The target, a DUF2285 domain-containing protein from Sphingomonadaceae: MPCTVFEVRRLAPEASVATRYDQQHFVTYARLLSAERAGADWREAASSILLCDVDRDPDGSRQCWESHLARAHWVVGA

The starting binder, a nanobody: QVQLQESGGGLVQAGGSLRLSCAASGQIRSVRFMGWFRQAPGKEREFVALIDLGRGFAYYADSVQGRFTISRDNAETTVYLQMNSLKPEDTAVYYCAADDDFLNLLGGNPPYWGQGTQVTVSS

The two are predicted to dock like this:
């Protein structure tokens, strides 16, 4: 599956329409949702998928993960 | 069951354009997403583009971003792939696919596929 890594922002968008950021990160969103279905720990998902430094900044990493996961559900959810 | 039928493939010179169509029939309300994949000889089938039929959001592989456009006809459940600025590396059999699950479709494992249409781009 083709994949491009764009810079991940600290917080995902909250717009009511798909944004360019969403179009650049839909594979990231898919990976987050797949990890969630597999029961992965949020720290693993944040570090491996969103490239957060969870040990150095756990609160920021949690916010990044939460915002992107919520966005992923909105963008690709039914 | 959903049936998908591609059309519009053919031979075109590099730099040219081609528009593919995928007509869906059957239980079409059971799918939310439709997309295009392609497979060149000796290579794995790869994602090209997908569209959320409900919201109209479109997503593209990096290799086609800015050159290809996926769209739909709201009066019919037909999805189009407009291919501009075609390159020889776009040569492949193009397949239409559909699913109600974004992750299955994006991952190349949807339940519904068309028969494929050949696109050949000559230099």
């Amino acid at each position: 599956m083709p994949c491009t890594v764009f810079e991940v922002r600290r917080l995902a968008p909250e717009a009511s329409v798909a944004t360019r950021y969403d179009q650049q990160h839909f594979v990231t969103y898919a990976r987050l949702l797949s990890a969630e279905r597999a029961g992965a720990d949020w720290r693993e998902a944040a570090s491996s998928i969103l490239l957060c430094d969870v040990d150095r900044d756990p609160d920021g990493s949690r916010q990044c993960w939460e915002s992107h996961l919520a966005r992923a559900h909105w963008v690709v959810g039914a | 069951q959903v049936q998908l039928q591609e059309s519009g493939g053919g031979l075109v010179q590099a730099g040219g354009s081609l528009r593919l169509s995928c007509a869906a029939s059957g239980q079409i309300r059971s799918v939310r997403f439709m997309g295009w994949f392609r497979q060149a000889p000796g290579k794995e089938r790869e994602f090209v583009a997908l569209i959320d039929l409900g919201r109209g959001f479109a997503y593209y592989a990096d290799s086609v971003q800015g050159r290809f456009t996926i769209s739909r006809d709201n009066a019919e459940t037909t999805v189009y792939l407009q291919m501009n600025s075609l390159k020889p590396e776009d040569t492949a059999v193009y397949y239409c696919a559909a699913d109600d699950d974004f992750l299955n479709l994006l991952g190349g494992n949807p339940p519904y596929w068309g028969q494929g249409t050949q696109v050949t781009v000559s230099s």

The site was mostly helical. One stretch of the target offered polar D22 and Q23, hydrophobic F26, A30 and L33, and positively charged R37. Another supplied W74, V75 and V76, trailing into a loop at G77. Every structure and binding outcome here was computed, not measured. Numbering is sequential along each chain, not by an antibody scheme.

At the start, the binder's CDR1 loop hydrogen-bonded to target G77 through R32. CDR2 lay against A18, Q23, F26, W74 and V75, while CDR3 covered the surface from F26 to R37 and formed a salt bridge there through D101.

In round 1, with F102V+L106V, predicted binding got much worse. Both CDR3 residues had rested on target F26, and F102 also on V76. Valine is hydrophobic too, but may have been too short to reach. The variant could not be placed confidently on the target, so its contacts were unknown.

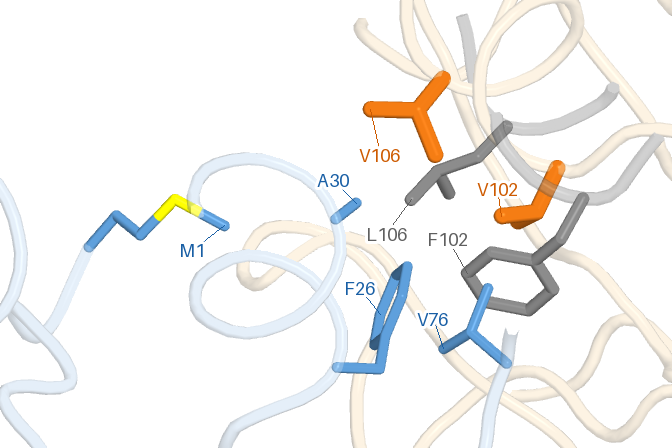
F102V+L106V near target F26, A30 and V76, with old side chains in gray, new ones in orange and target residues in blue. In every panel, a dashed line is a polar contact in that particular model; the discussion ignores those that don't recur across predictions.

Round 2 changed the binder by F33Y+D52I+G54R+L105F, and predicted binding improved. In CDR1, F33 had only grazed target V76, whereas tyrosine packed against it and hydrogen-bonded to its backbone. In CDR2, D52 had brushed V75, whereas isoleucine nestled against F26, V75 and V76, plausibly a better match for that greasy patch than a charge. R54 hardly reached G77, and position 105 still made no lasting contact. All four mutations were carried forward.

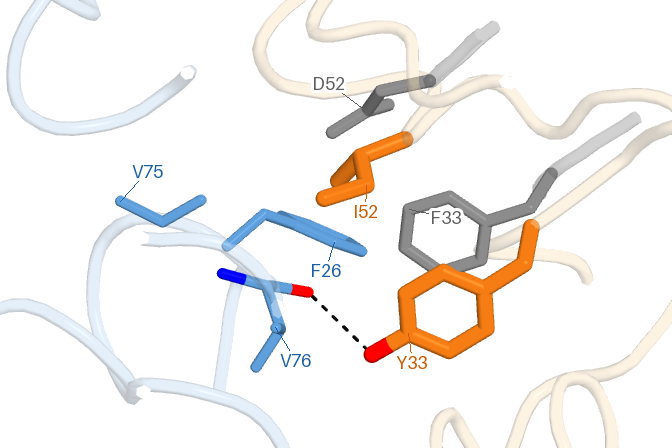
D52I and F33Y beside target F26, V75 and V76.

Round 3's Y33F variant had an estimated affinity far below that of the best design so far. The ring still leaned on target V76, but the hydrogen bond to its backbone was gone. Since only a hydroxyl had been removed, that bond probably mattered a great deal.

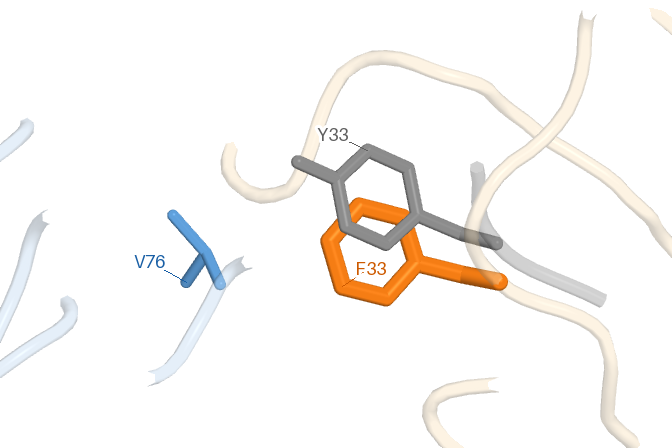
Y33F beside target V76.

The binder bearing R32L+Y33F+F57V+Y59F, in round 4, was predicted to underperform badly. In CDR2, F57 had spanned target A18, D22, Q23, F26 and V75, but valine reached only A18. Position 59 added Q23 and V75 to its F26 contact, while position 32 lost its faint touch on the target. Y33F again removed the hydrogen bond and could have explained the drop by itself.

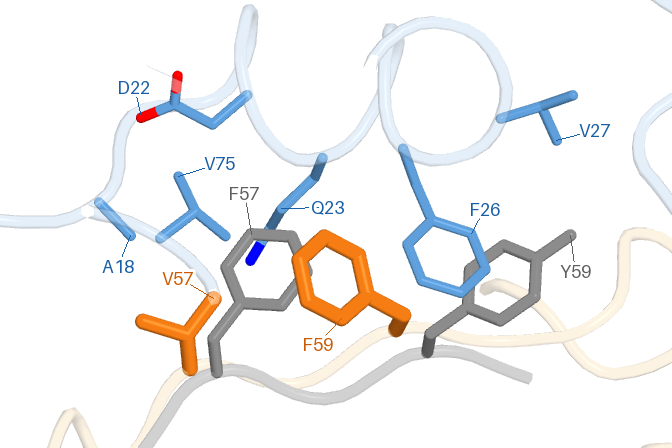
F57V and Y59F near target A18, D22, Q23, F26 and V75.

When it came to F57Y, in round 5, modelled binding got worse. Tyrosine met target A18 and W74 instead of the broad surface under phenylalanine. Binder I52 also left F26, and A58 lost its backbone hydrogen bond to Q23. The extra hydroxyl apparently did not fit this spot and unsettled the loop.

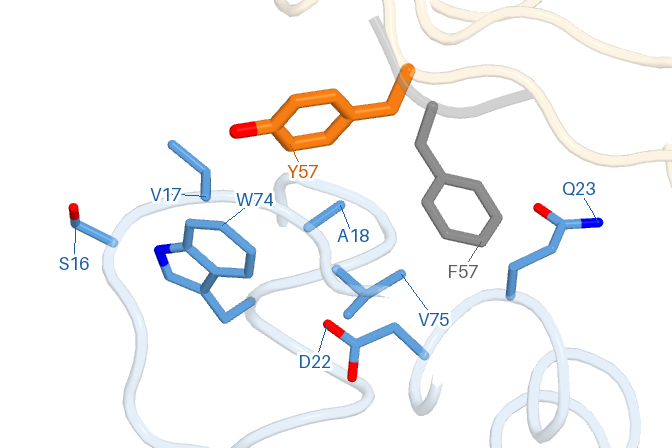
F57Y near target A18, D22, Q23, W74 and V75.

Round 6 brought R32D+F57S+A58T+N109K, and what followed was weaker predicted binding. Serine at 57 barely reached target A18, threonine at 58 no longer hydrogen-bonded to Q23, and binder I52 slipped off F26 and V75. D32 stayed marginal and K109 made no lasting contact, so the loosening of CDR2 seemed the likelier cause.

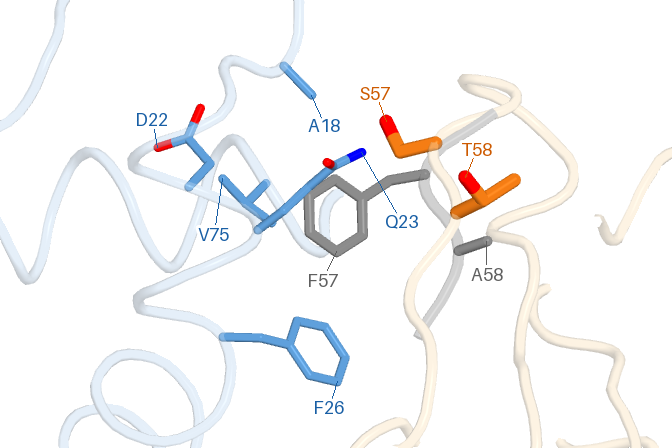
F57S and A58T near target A18, Q23, F26 and V75.

Round 7's A58S variant had a higher estimated affinity than the best design so far, and the mutation was kept. Both alanine and serine hydrogen-bonded to target Q23 through their own backbone, so the contacts did not explain the gain.

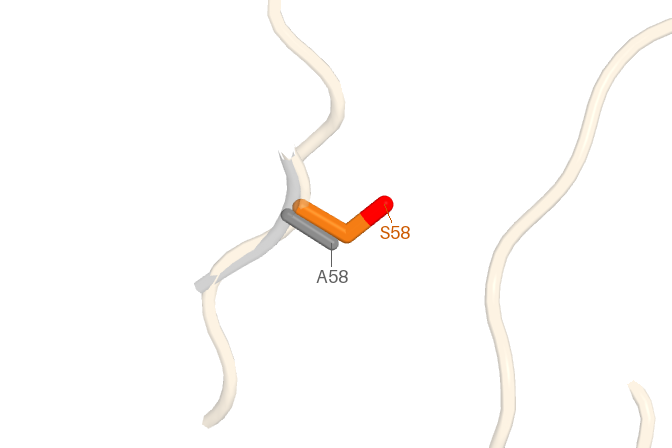
A58S, with no target residue close enough to be drawn.

In round 8, the binder bearing S58R+Y59D+D101M+F102L fared far worse in the prediction, with no reliable placement on the target. Methionine could not replace D101's salt bridge to target R37. Leucine was smaller than F102, which had covered F26, A30, L33 and V76, and Y59D put a charge where a ring had met F26. Any of these could have contributed.

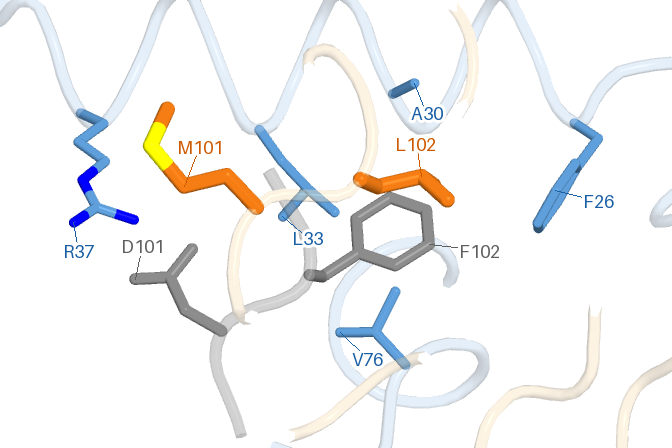
F102L and D101M near target F26, A30, L33, R37 and V76.

With round 9's I52F+R55S+Y59M+L103R, computed binding fell sharply. L103 in CDR3 had lain along target L33, S34 and R37. Arginine kept only R37, setting two positive charges close together, and that repulsion was a likely culprit. F52 and M59 retained their predecessors' partners, while S55 hydrogen-bonded to the backbone of V75 instead of W74.

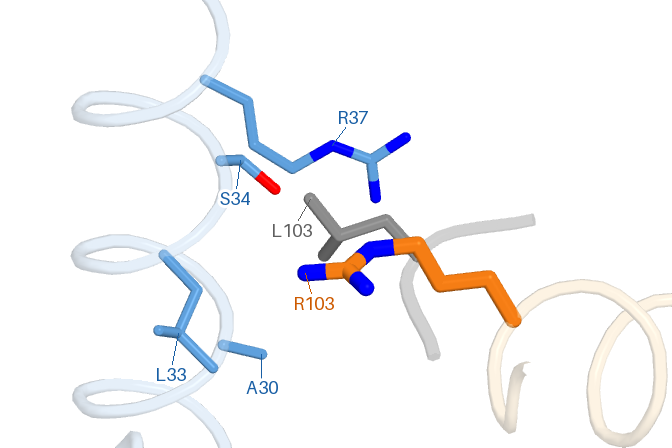
L103R beside target A30, L33, S34 and R37.

Round 10 altered the binder by Y33L+F57E+Y59H+F102V, and predicted binding was severely impaired. Leucine at 33 lost its hold on target V76. Glutamate at 57 kept only F26 and V75, bringing a charge to hydrophobic partners, and valine at 102 fell short of L33. H59 still met F26. With so much lost at once, no one mutation could be blamed.

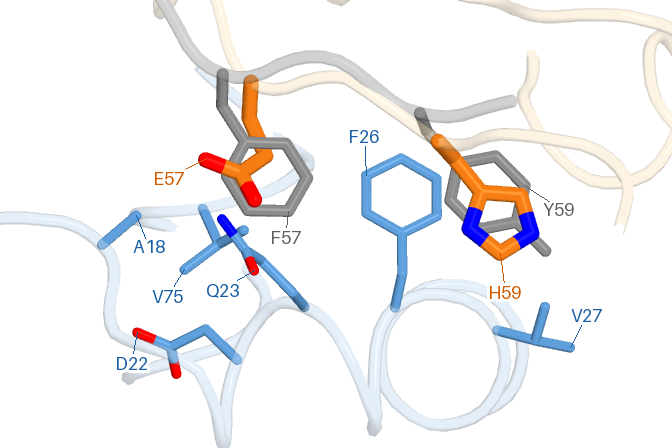
F57E and Y59H near target A18, D22, Q23, F26 and V75.

Round 11's F57Y+L103Y variant had an estimated affinity far below that of the best design so far. Y57 held only target A18 and F26, and Y103 traded L33 and R37 for A30 and R31. The hydrogen bonds from binder Y33 and S58 also vanished, suggesting that the bulkier side chains had shifted the whole fit.

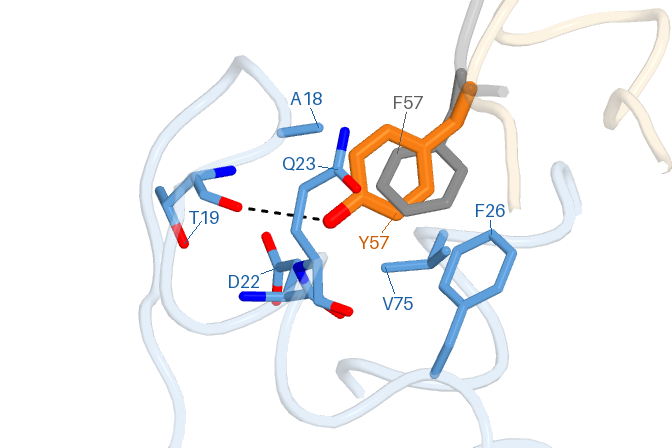
F57Y near target A18, D22, Q23, F26 and V75.

The binder bearing L50A+R55Q+S58G+Y59F, in round 12, was expected to bind much more weakly. Q55 and G58 kept their hydrogen bonds, and F59 stayed on target F26. But alanine at 50 lost leucine's contact with F26, and binder I52 and F57 left that ring too. Binder F47 and L106 moved onto it, apparently without making up the difference.

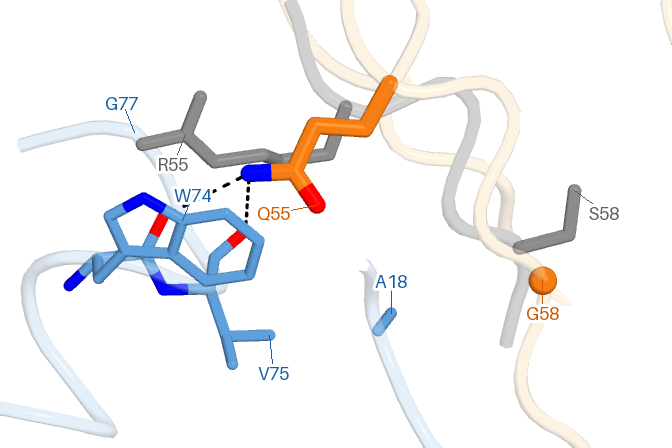
R55Q and S58G near target A18, W74, V75 and G77.

As for F57S, in round 13, predicted binding got much worse. The phenyl ring's broad contact shrank to a slight touch on target A18, and binder I52 lost V75. Made alone, this mutation pointed to the ring as a main support of CDR2.

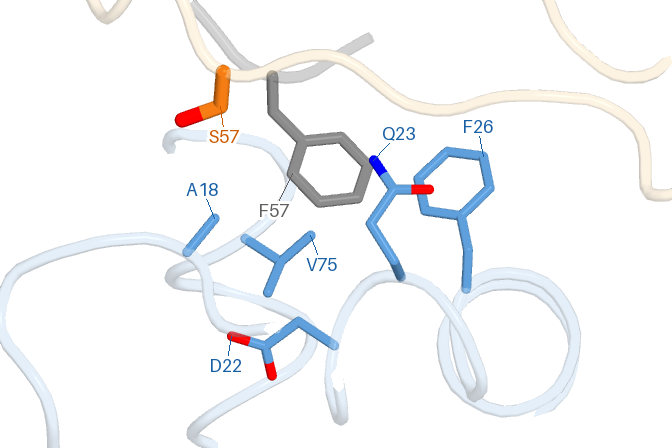
F57S near target A18, D22, Q23, F26 and V75.

Round 14 introduced Y33I, which weakened modelled binding. Isoleucine, shorter and unable to hydrogen-bond through its side chain, lost both the packing and the bond to target V76. The contacts did not explain why this cost less than Y33F had.

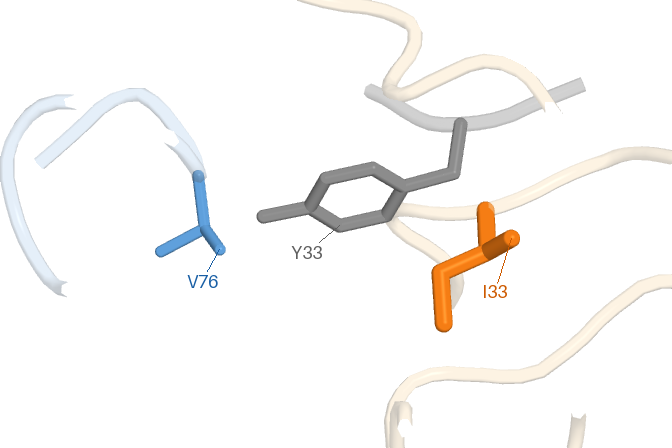
Y33I beside target V76.

Round 15's S58P+L103Q variant had a far lower estimated affinity than the best design so far, and its position on the target was uncertain. Proline lacks a backbone NH and restricts loop shape, which may have disrupted the bond to target Q23. Glutamine, meanwhile, made the side chain that had faced L33 polar.

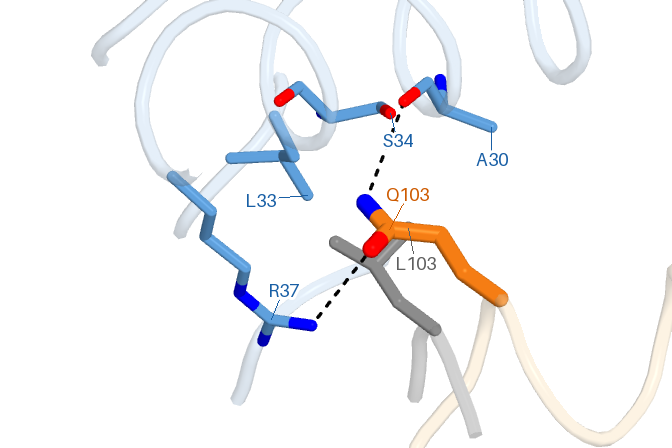
L103Q near target A30, L33, S34 and R37.

In round 16, the binder bearing R32M+R55Y was predicted to underperform by a wide margin. R55 had packed on target W74 and V75 and hydrogen-bonded to the W74 backbone, whereas tyrosine met only G77. Binder Y33 and I52 lost packing as well. Position 32 was peripheral before and after, so suspicion fell mainly on R55Y.

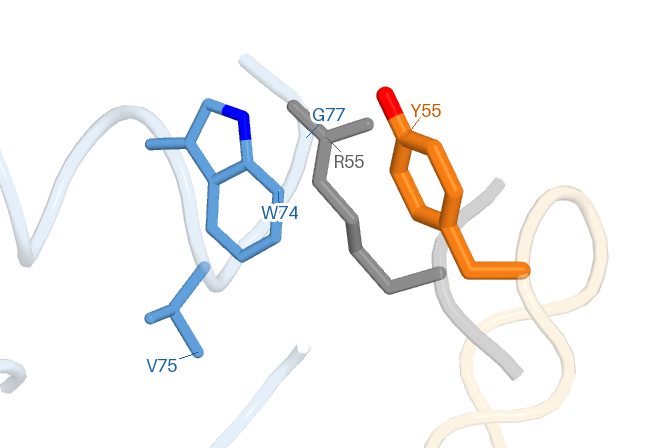
R55Y near target W74, V75 and G77.

When it came to S58R, in round 17, predicted binding stayed about where it was, and serine was retained. The hydrogen bond to target Q23 survived, as it belonged to the binder's backbone. Such tolerance suggested that S58R had not been the main trouble in round 8.

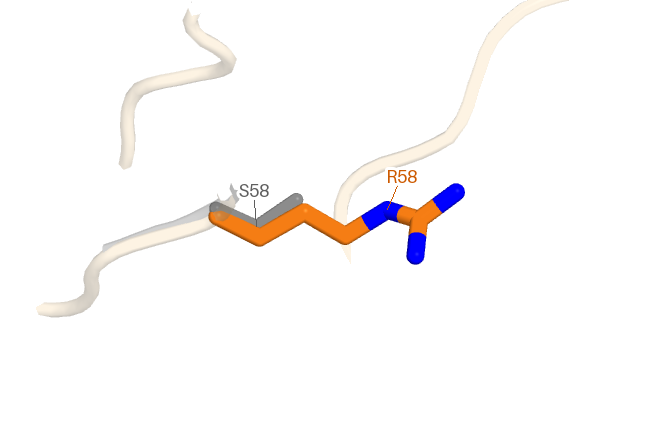
S58R, with no target residue near enough to be shown.

Round 18 changed CDR3 by N104R+L106I, and predicted binding was enhanced. N104 had grazed target R37, while arginine made no lasting contact. L106 had brushed F26 and A30, and isoleucine brushed only A30. These faint contacts did not account for the gain, and both mutations were kept.

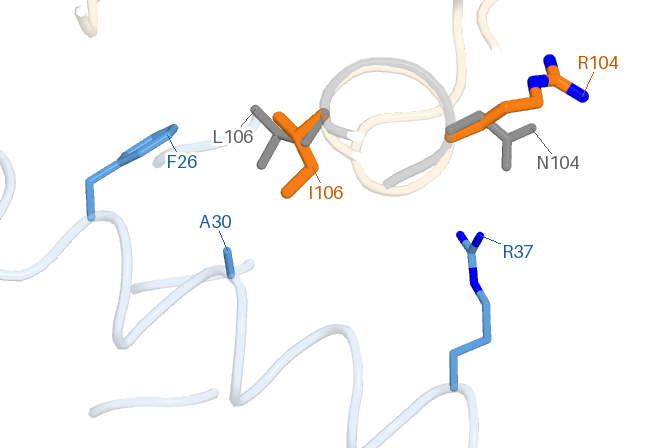
L106I and N104R near target F26, A30 and R37.

That made the overall best design F33Y+D52I+G54R+A58S+N104R+L105F+L106I, with a confidently modelled interface and far better predicted binding than the start.

Its sequence: QVQLQESGGGLVQAGGSLRLSCAASGQIRSVRYMGWFRQAPGKEREFVALIILRRGFSYYADSVQGRFTISRDNAETTVYLQMNSLKPEDTAVYYCAADDDFLRFIGGNPPYWGQGTQVTVSS

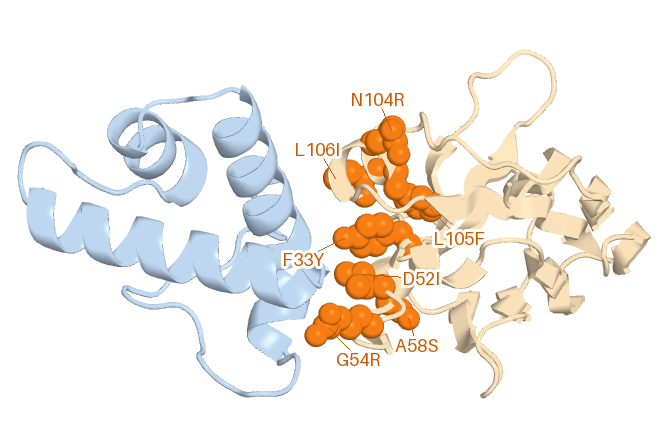
The final complex, with the target in pale blue, the binder in pale orange and side chains that differ from the start as orange spheres.

For this target, the predictions favor a hydrophobic cover over F26, V75 and V76, built from binder L50, I52, F57, Y59 and F102 and edged with hydrogen bonds. Single mutations gave the clearest evidence: position 33 preferred tyrosine, whose hydroxyl reached the target's V76 backbone, and position 57 preferred phenylalanine to either tyrosine or serine. Position 58 bonded to target Q23 through its backbone and accepted serine or arginine.

Less certainly, since they were changed only in groups, the predictions favor a large ring at binder position 102, leucine at 103 against target L33, aspartate at 101 opposite R37, and a side chain at 55 that can hydrogen-bond to the W74 backbone. They argue against shrinking or charging the residues around target F26, putting proline at binder position 58, or pressing a positive charge against target R37.